# A minibinder for a Pseudomonas glutamine amidotransferase domain protein

The target is a glutamine amidotransferase type-2 domain-containing protein from Pseudomonas, possibly just one domain of it.

Target sequence: MCGITAYIANNPPGGDTMNHYQQLIADEILSVRGQKDYCLQVLSAGGLQSWESKEYSDLVEEYDQKLKGLNERLPAAG

Starting binder: NKIVSKKKTFRALIRMARAARRAADERSRRIANLIANAALKGAHKVSKAPDFKSEDEALRFLFDYWTRDLGISERDAREIIEEFRKILREELQ

Here is the predicted structure of the unmutated complex.
Amino acid sequence: MCGITAYIANNPPGGDTMNHYQQLIADEILSVRGQKDYCLQVLSAGGLQSWESKEYSDLVEEYDQKLKGLNERLPAAG
Amino acid sequence: NKIVSKKKTFRALIRMARAARRAADERSRRIANLIANAALKGAHKVSKAPDFKSEDEALRFLFDYWTRDLGISERDAREIIEEFRKILREELQ
Repeated sequence: MCGITAYIANNPPGGDTMNHYQQLIADEILSVRGQKDYCLQVLSAGGLQSWESKEYSDLVEEYDQKLKGLNERLPAAG
Repeated sequence: NKIVSKKKTFRALIRMARAARRAADERSRRIANLIANAALKGAHKVSKAPDFKSEDEALRFLFDYWTRDLGISERDAREIIEEFRKILREELQ
């Protein structure tokens, strides 16, 4: 639970590059990534029926689309 | 006491995770993300459970899991239960 949040915290804003809006986006990315990672964790563990696996894998795809949109709003480096 | 299938319970939790994701874009992110995470973990727990004897048994199973195993506060767990109950009843129709 340290990836993108730690990255943003270590690249302080020059007044324009990181503001409270960008912090909200970064927090959202962290939350969605956590949800995606949990689904992948469940899928990797096995033991699901095929329809259960489909639900989690569909969610992973939905989370990937959401993350793509969120990442486009956040500068890669400051 | 009507049997509540784990399949319908699982689907209701997946539906709750999707609704909570949408709500996180519009409202309090903390509680919406808590609900989404609880729903994802609840669905996995339910995937390993047999059918429940009643709606009340399903709700108690999840409430106990969320509070005892996941450490969610009882106040927050009651809020999750209220949202889940609505969605479960739609699935049972």

The site is mostly helical. It includes the target's acidic E28, E52, E55 and E62, aromatic Y38, W51, Y56 and Y63, and aliphatic V32, V42 and L59. The binder faces it mainly with helices 1 and 2. Every structure and binding outcome here is computed, not measured.

Each round makes one or more swaps in the template, the best binder so far, and compares the variant with it. Residues belong to the binder unless identified as the target's.

## Helix 2 and the supporting fold

Round 1. Is the K41->E variant a gain, a loss or neutral for binding?

Prediction: A large loss. K41 rests against target Y38, and with glutamate there the binder has no reliable docked position. Reversing the charge probably suits this acidic target poorly.

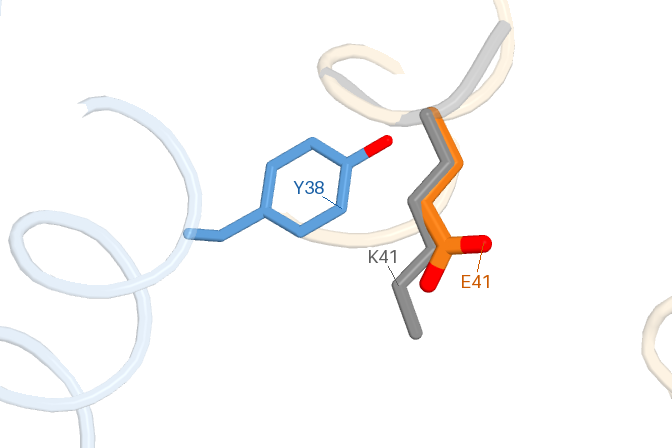
K41->E beside target Y38, with the old side chain gray, the new one orange and target residues blue. Throughout, dashed lines are the polar contacts of just the one model drawn; the text goes by what most predictions agree on, which may be fewer bonds.

Round 2. Would R29->P + L40->F hurt the binder's grip?

Prediction: Yes, it would weaken binding. R29 forms a salt bridge with target E28, while L40 nestles against target Q35, Y38 and C39. The variant cannot be placed with confidence. Proline removes the charge and may distort the helix, and phenylalanine may be too bulky, but their effects cannot be separated.

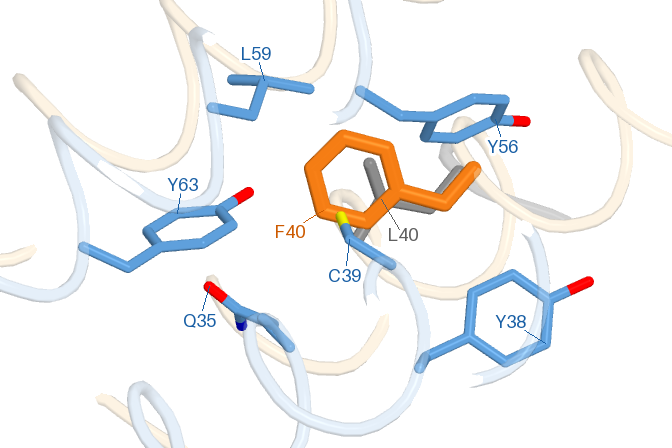
L40->F overlaid on the earlier pose, with target Q35, Y38, C39 and Y56.

Round 3. Does A43->G + R75->E bind less or more avidly than the template?

Prediction: More avidly. Position 43 only grazes target Y56 before and after, and position 75, in helix 4, makes no lasting contact. The contacts do not explain the gain. Both swaps enter the template.

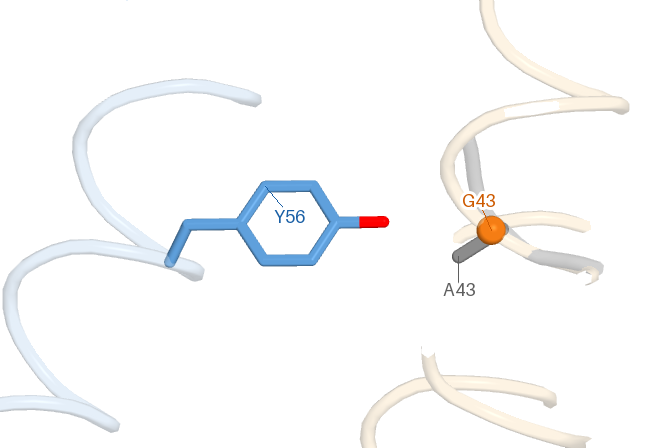
A43->G beside target Y56.

Round 4. How would you label A36->L + H44->V: gain, loss or neutral?

Prediction: A large loss. L36 presses against target Q35, which alanine only brushes. V44 keeps histidine's contact with target V42 and the backbone hydrogen bond with target Y56, and adds target Y38. Extra contact need not mean a better fit: crowding, or valine's low helix propensity, may outweigh it.

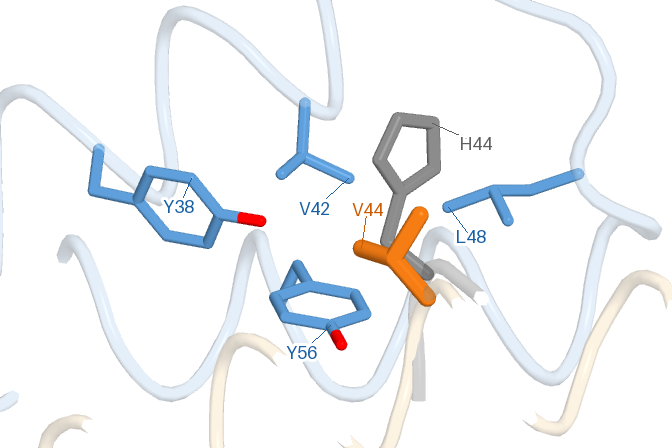
H44->V with target Y38, V42, L48 and Y56.

## The binding faces of helices 1 and 2

Round 5. Would I14->K loosen the binder's hold on the target?

Prediction: Yes, severely. I14, in helix 1, lies against target E55 and L59, and the lysine variant finds no convincing binding position. Although a glutamate is nearby, this spot seems to need nonpolar packing more than a positive charge.

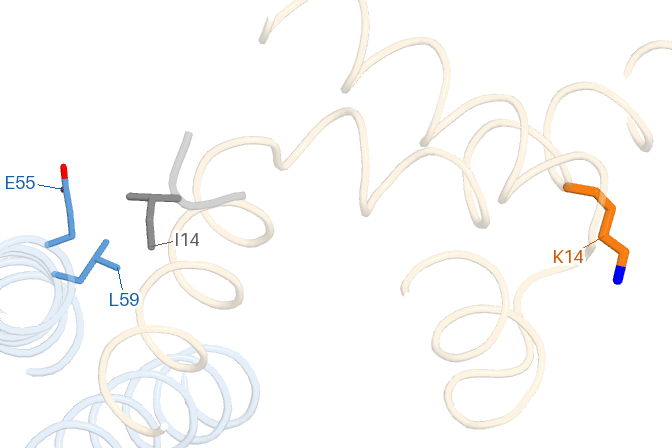
I14->K superimposed on the earlier pose, with target E55 and L59.

Round 6. Can you tell whether F10->L + N33->Y binds less or more avidly than the template?

Prediction: Far less avidly. Leucine touches the same target residues as F10 (W51, E52, E55 and Y56) but may fill the space less well than a ring. Tyrosine at 33 trades a hydrogen bond with target Q35 for packing against target S31. Either swap could be responsible.

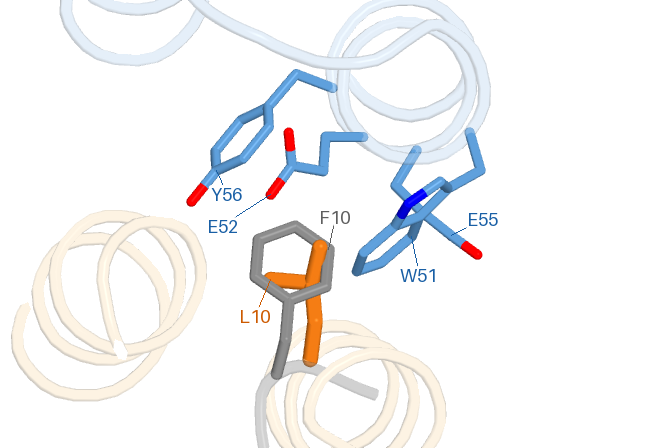
F10->L among target W51, E52, E55 and Y56.

Round 7. Does R18->Y + D25->Y count as a gain, a loss or neutral?

Prediction: A large loss. R18 forms salt bridges with target E55 and E62 and leans on target L59. Loop residue D25 pairs with target K66, though it sits near the like-charged target E28. The variant gives no dependable complex, plausibly because tyrosines cannot replace those salt bridges.

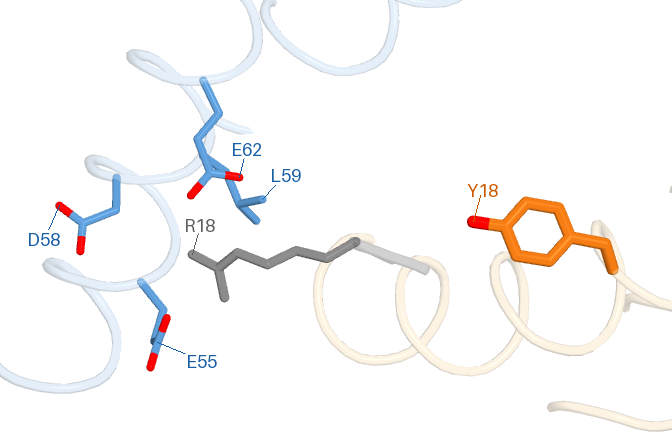
R18->Y overlaid on the earlier pose, with target E55, D58, L59 and E62.

Round 8. Would A24->M + L40->Y hurt the binder's grip?

Prediction: Yes, it would weaken binding greatly. Loop residue A24 has no stable target contact, whereas L40 fits against target Q35, Y38 and C39. Docking becomes uncertain, as with phenylalanine at 40. This suggests that rings fit poorly there, although neither is tested alone.

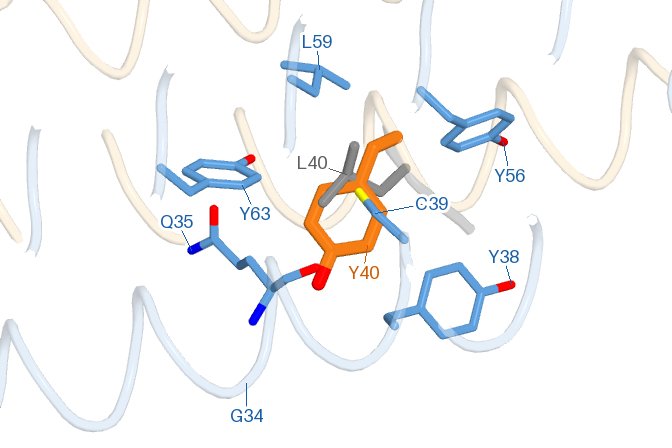
L40->Y with target residues including Q35, Y38, C39 and Y56.

Round 9. Does S28->T bind the target less or more avidly than the template does?

Prediction: More avidly. Neither serine nor threonine at this helix 2 position steadily touches the target, and N33 loses its hydrogen bond with target Q35, so the contacts leave the gain unexplained. The template takes up T28.

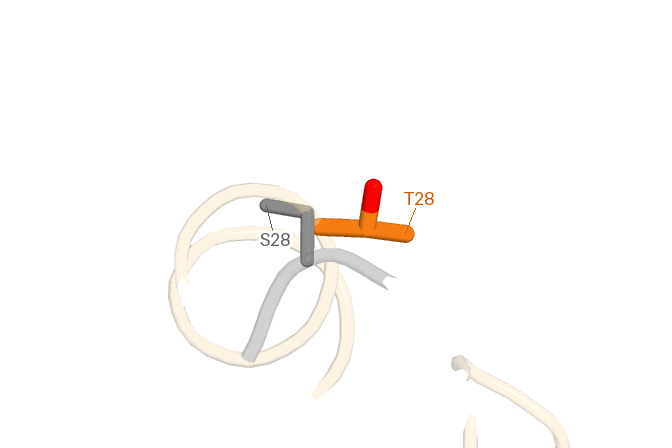
S28->T, with no target residue near enough to draw.

Round 10. Is I14->R + K41->Y a gain, a loss or neutral for binding?

Prediction: A large loss. In the template, I14 meets target E55 and L59, and K41 meets target Y38. The variant has no trustworthy placement. A charge at 14 may again be the trouble, though the tyrosine could contribute.

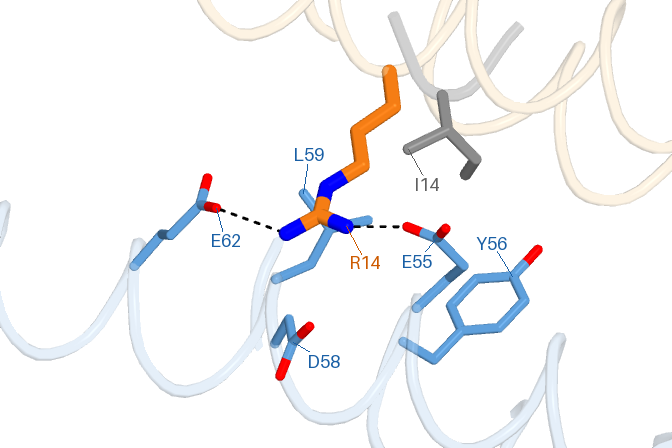
I14->R with target E55, Y56, D58, L59 and E62.

Round 11. Would R18->V weaken the binder's hold?

Prediction: Yes, sharply. Short, uncharged valine cannot reproduce arginine's salt bridges with target E55 and E62, and no clear binding position emerges. This swap isolates position 18 and suggests that its reach and positive charge matter.

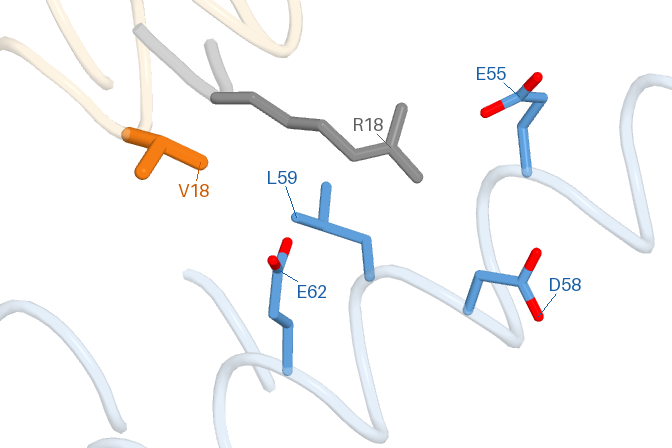
R18->V with target E55, D58, L59 and E62.

Round 12. Would you say I14->S + N33->I binds less or more avidly than the template?

Prediction: Far less avidly. Serine still touches target E55 and adds a hydrogen bond to it, but loses isoleucine's contact with target L59. At 33, a hydrogen bond with target S31 gives way to simple packing. Either change may be costly, and the result fits a preference for a nonpolar residue at 14.

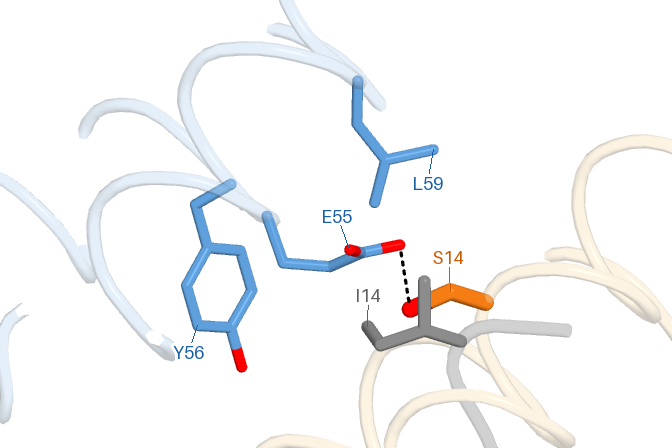
I14->S with target E55, Y56 and L59.

## The loops around the interface

Round 13. Which label fits K53->S: gain, loss or neutral?

Prediction: Gain. Neither residue at this loop position stays in contact with the target, so any benefit is presumably indirect. S53 joins the template.

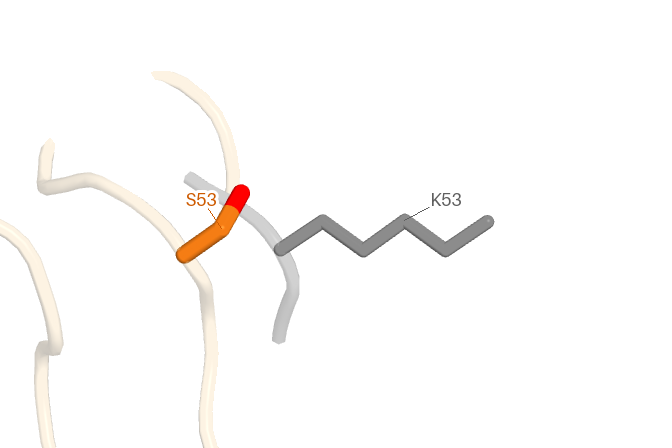
K53->S, with no target residue in drawing range.

Round 14. Would A49->S hurt the binder's grip?

Prediction: Yes, it would weaken binding greatly. This loop position also lacks a steady target contact before and after, so the interface offers no explanation. The added hydroxyl might disturb the binder's own fold.

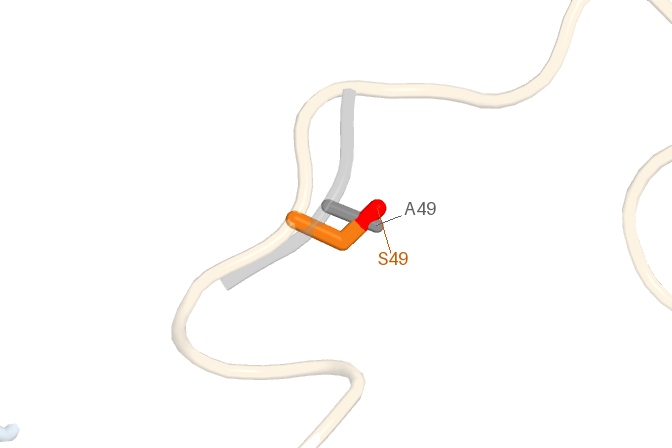
A49->S, with no target residue close enough to show.

Round 15. Does A24->P + L62->M bind less or more avidly than the template?

Prediction: More avidly. A24 now skims target E28, while proline makes no persistent contact, and neither residue at 62, in helix 3, engages the target. A stiffer loop or better internal packing might help, but neither swap can take the credit alone. Both are carried forward.

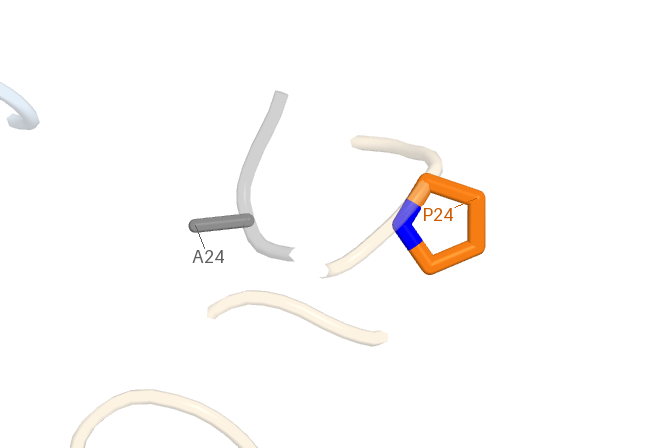
A24->P, with the old binder overlaid on the new pose and no target residue near enough to draw.

## The aromatic patch and the polar rim

Round 16. Is F10->R a gain, a loss or neutral for binding?

Prediction: A large loss. F10 sits among target W51, E52, E55 and Y56, and the arginine variant cannot be docked reliably. Packing a ring against the aromatic neighbors appears to matter more than offering a charge to the acidic ones.

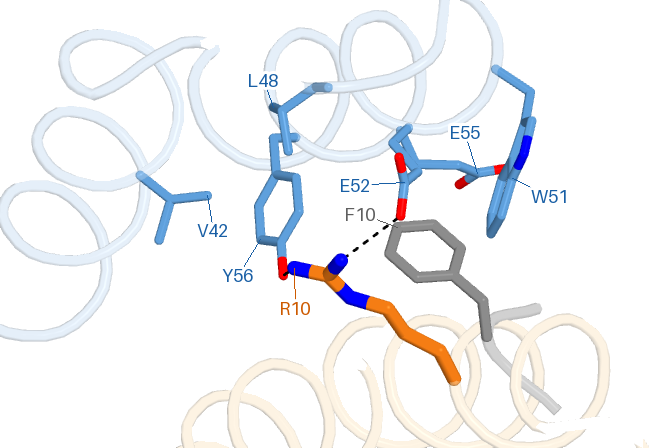
F10->R with target residues including W51, E52, E55 and Y56.

Round 17. Would R21->M + K41->R loosen the binder's grip?

Prediction: No, binding should hold about steady. R21 has a salt bridge with target E28, a hydrogen bond with target Q35, and packing against target V32 and Y63. Of these, methionine keeps only target Y63, adding contact with target E62 and a backbone hydrogen bond with target K66. R41 lies against target Y38, as lysine does.

Elsewhere, R22 gains a salt bridge with target E62, A36 meets target Q35 and L40 reaches target Y63, while E26 leaves target L24. These changes may balance out. The template stays as it is.

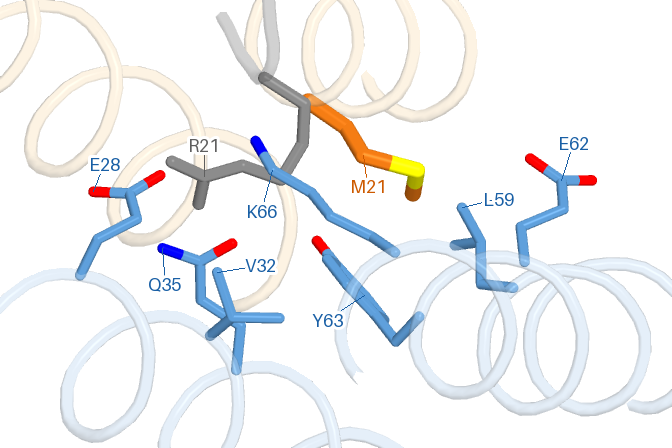
R21->M with target residues including E28, V32, Q35, E62, Y63 and K66.

Round 18. Can you tell whether K7->I + E26->D binds less or more avidly than the template?

Prediction: Far less avidly. K7 rests on target W51, and E26 hydrogen-bonds to target H20 and touches target L24. Neither replacement holds a target contact. The binder shifts, and I14 parts from target E55, R29 loses its salt bridge with target E28, and N33 loses its hydrogen bond with target S31. The shorter side chains may lack the necessary reach.

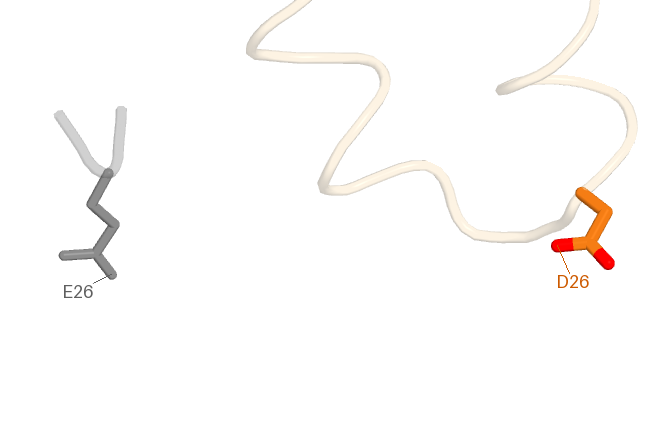
E26->D, with the old binder superimposed on the new pose and no target residue in drawing range.

Round 19. How would you label E26->F: gain, loss or neutral?

Prediction: Roughly neutral. Phenylalanine gives up the contacts with target H20 and L24, while R29 picks up contact with target D27. E26's contacts therefore look dispensable, which casts suspicion on K7->I in the previous round without clearing aspartate at 26. The swap is not kept.

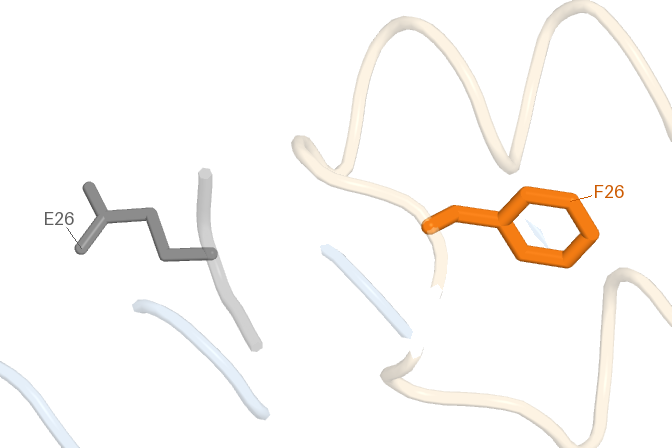
E26->F, with the old binder overlaid on the new pose and no target residue close enough to show.

## The whole interface

The best design is the template from round 15, carrying A24->P + S28->T + A43->G + K53->S + L62->M + R75->E. It is predicted to bind far better than the starting binder, with a confidently modelled interface.

Final binder: NKIVSKKKTFRALIRMARAARRAPDERTRRIANLIANAALKGGHKVSKAPDFSSEDEALRFMFDYWTRDLGISEEDAREIIEEFRKILREELQ

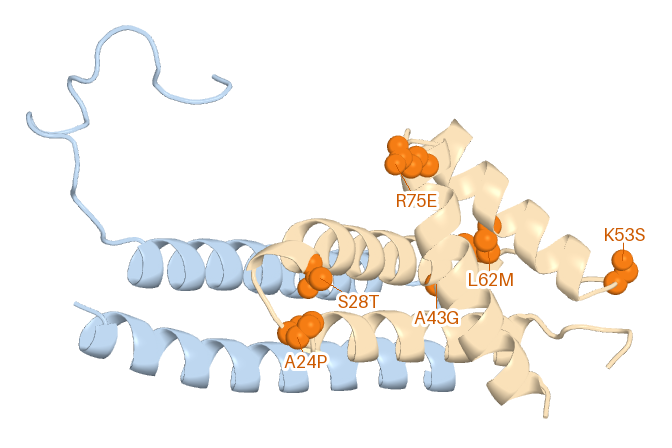
The final complex, with the target pale blue, the binder pale orange and side chains that differ from the start as orange spheres.

The predictions favor preserving the binding face and refining its surroundings. Every retained swap sits at a position with little or no target contact, although A49->S shows that such positions can also be sensitive.

On helix 1, they favor an aromatic F10 against target W51 and Y56, a nonpolar I14 against target L59, and a long, positive R18 between target E55 and E62. K7 on target W51 is probably worth keeping. On helix 2, they favor a positive lysine, or perhaps arginine, at 41 beside target Y38. Paired swaps give more tentative support to an aliphatic L40, a hydrogen-bonding N33, H44 beside target V42, and R29 opposite target E28. Positions 21 and 26 appear to allow some variation.

The changes to avoid, by these predictions, are charged or small polar residues at 14, loss of the ring at 10, loss of the charge at 18, an acid at 41 and, probably, a bulky ring at 40.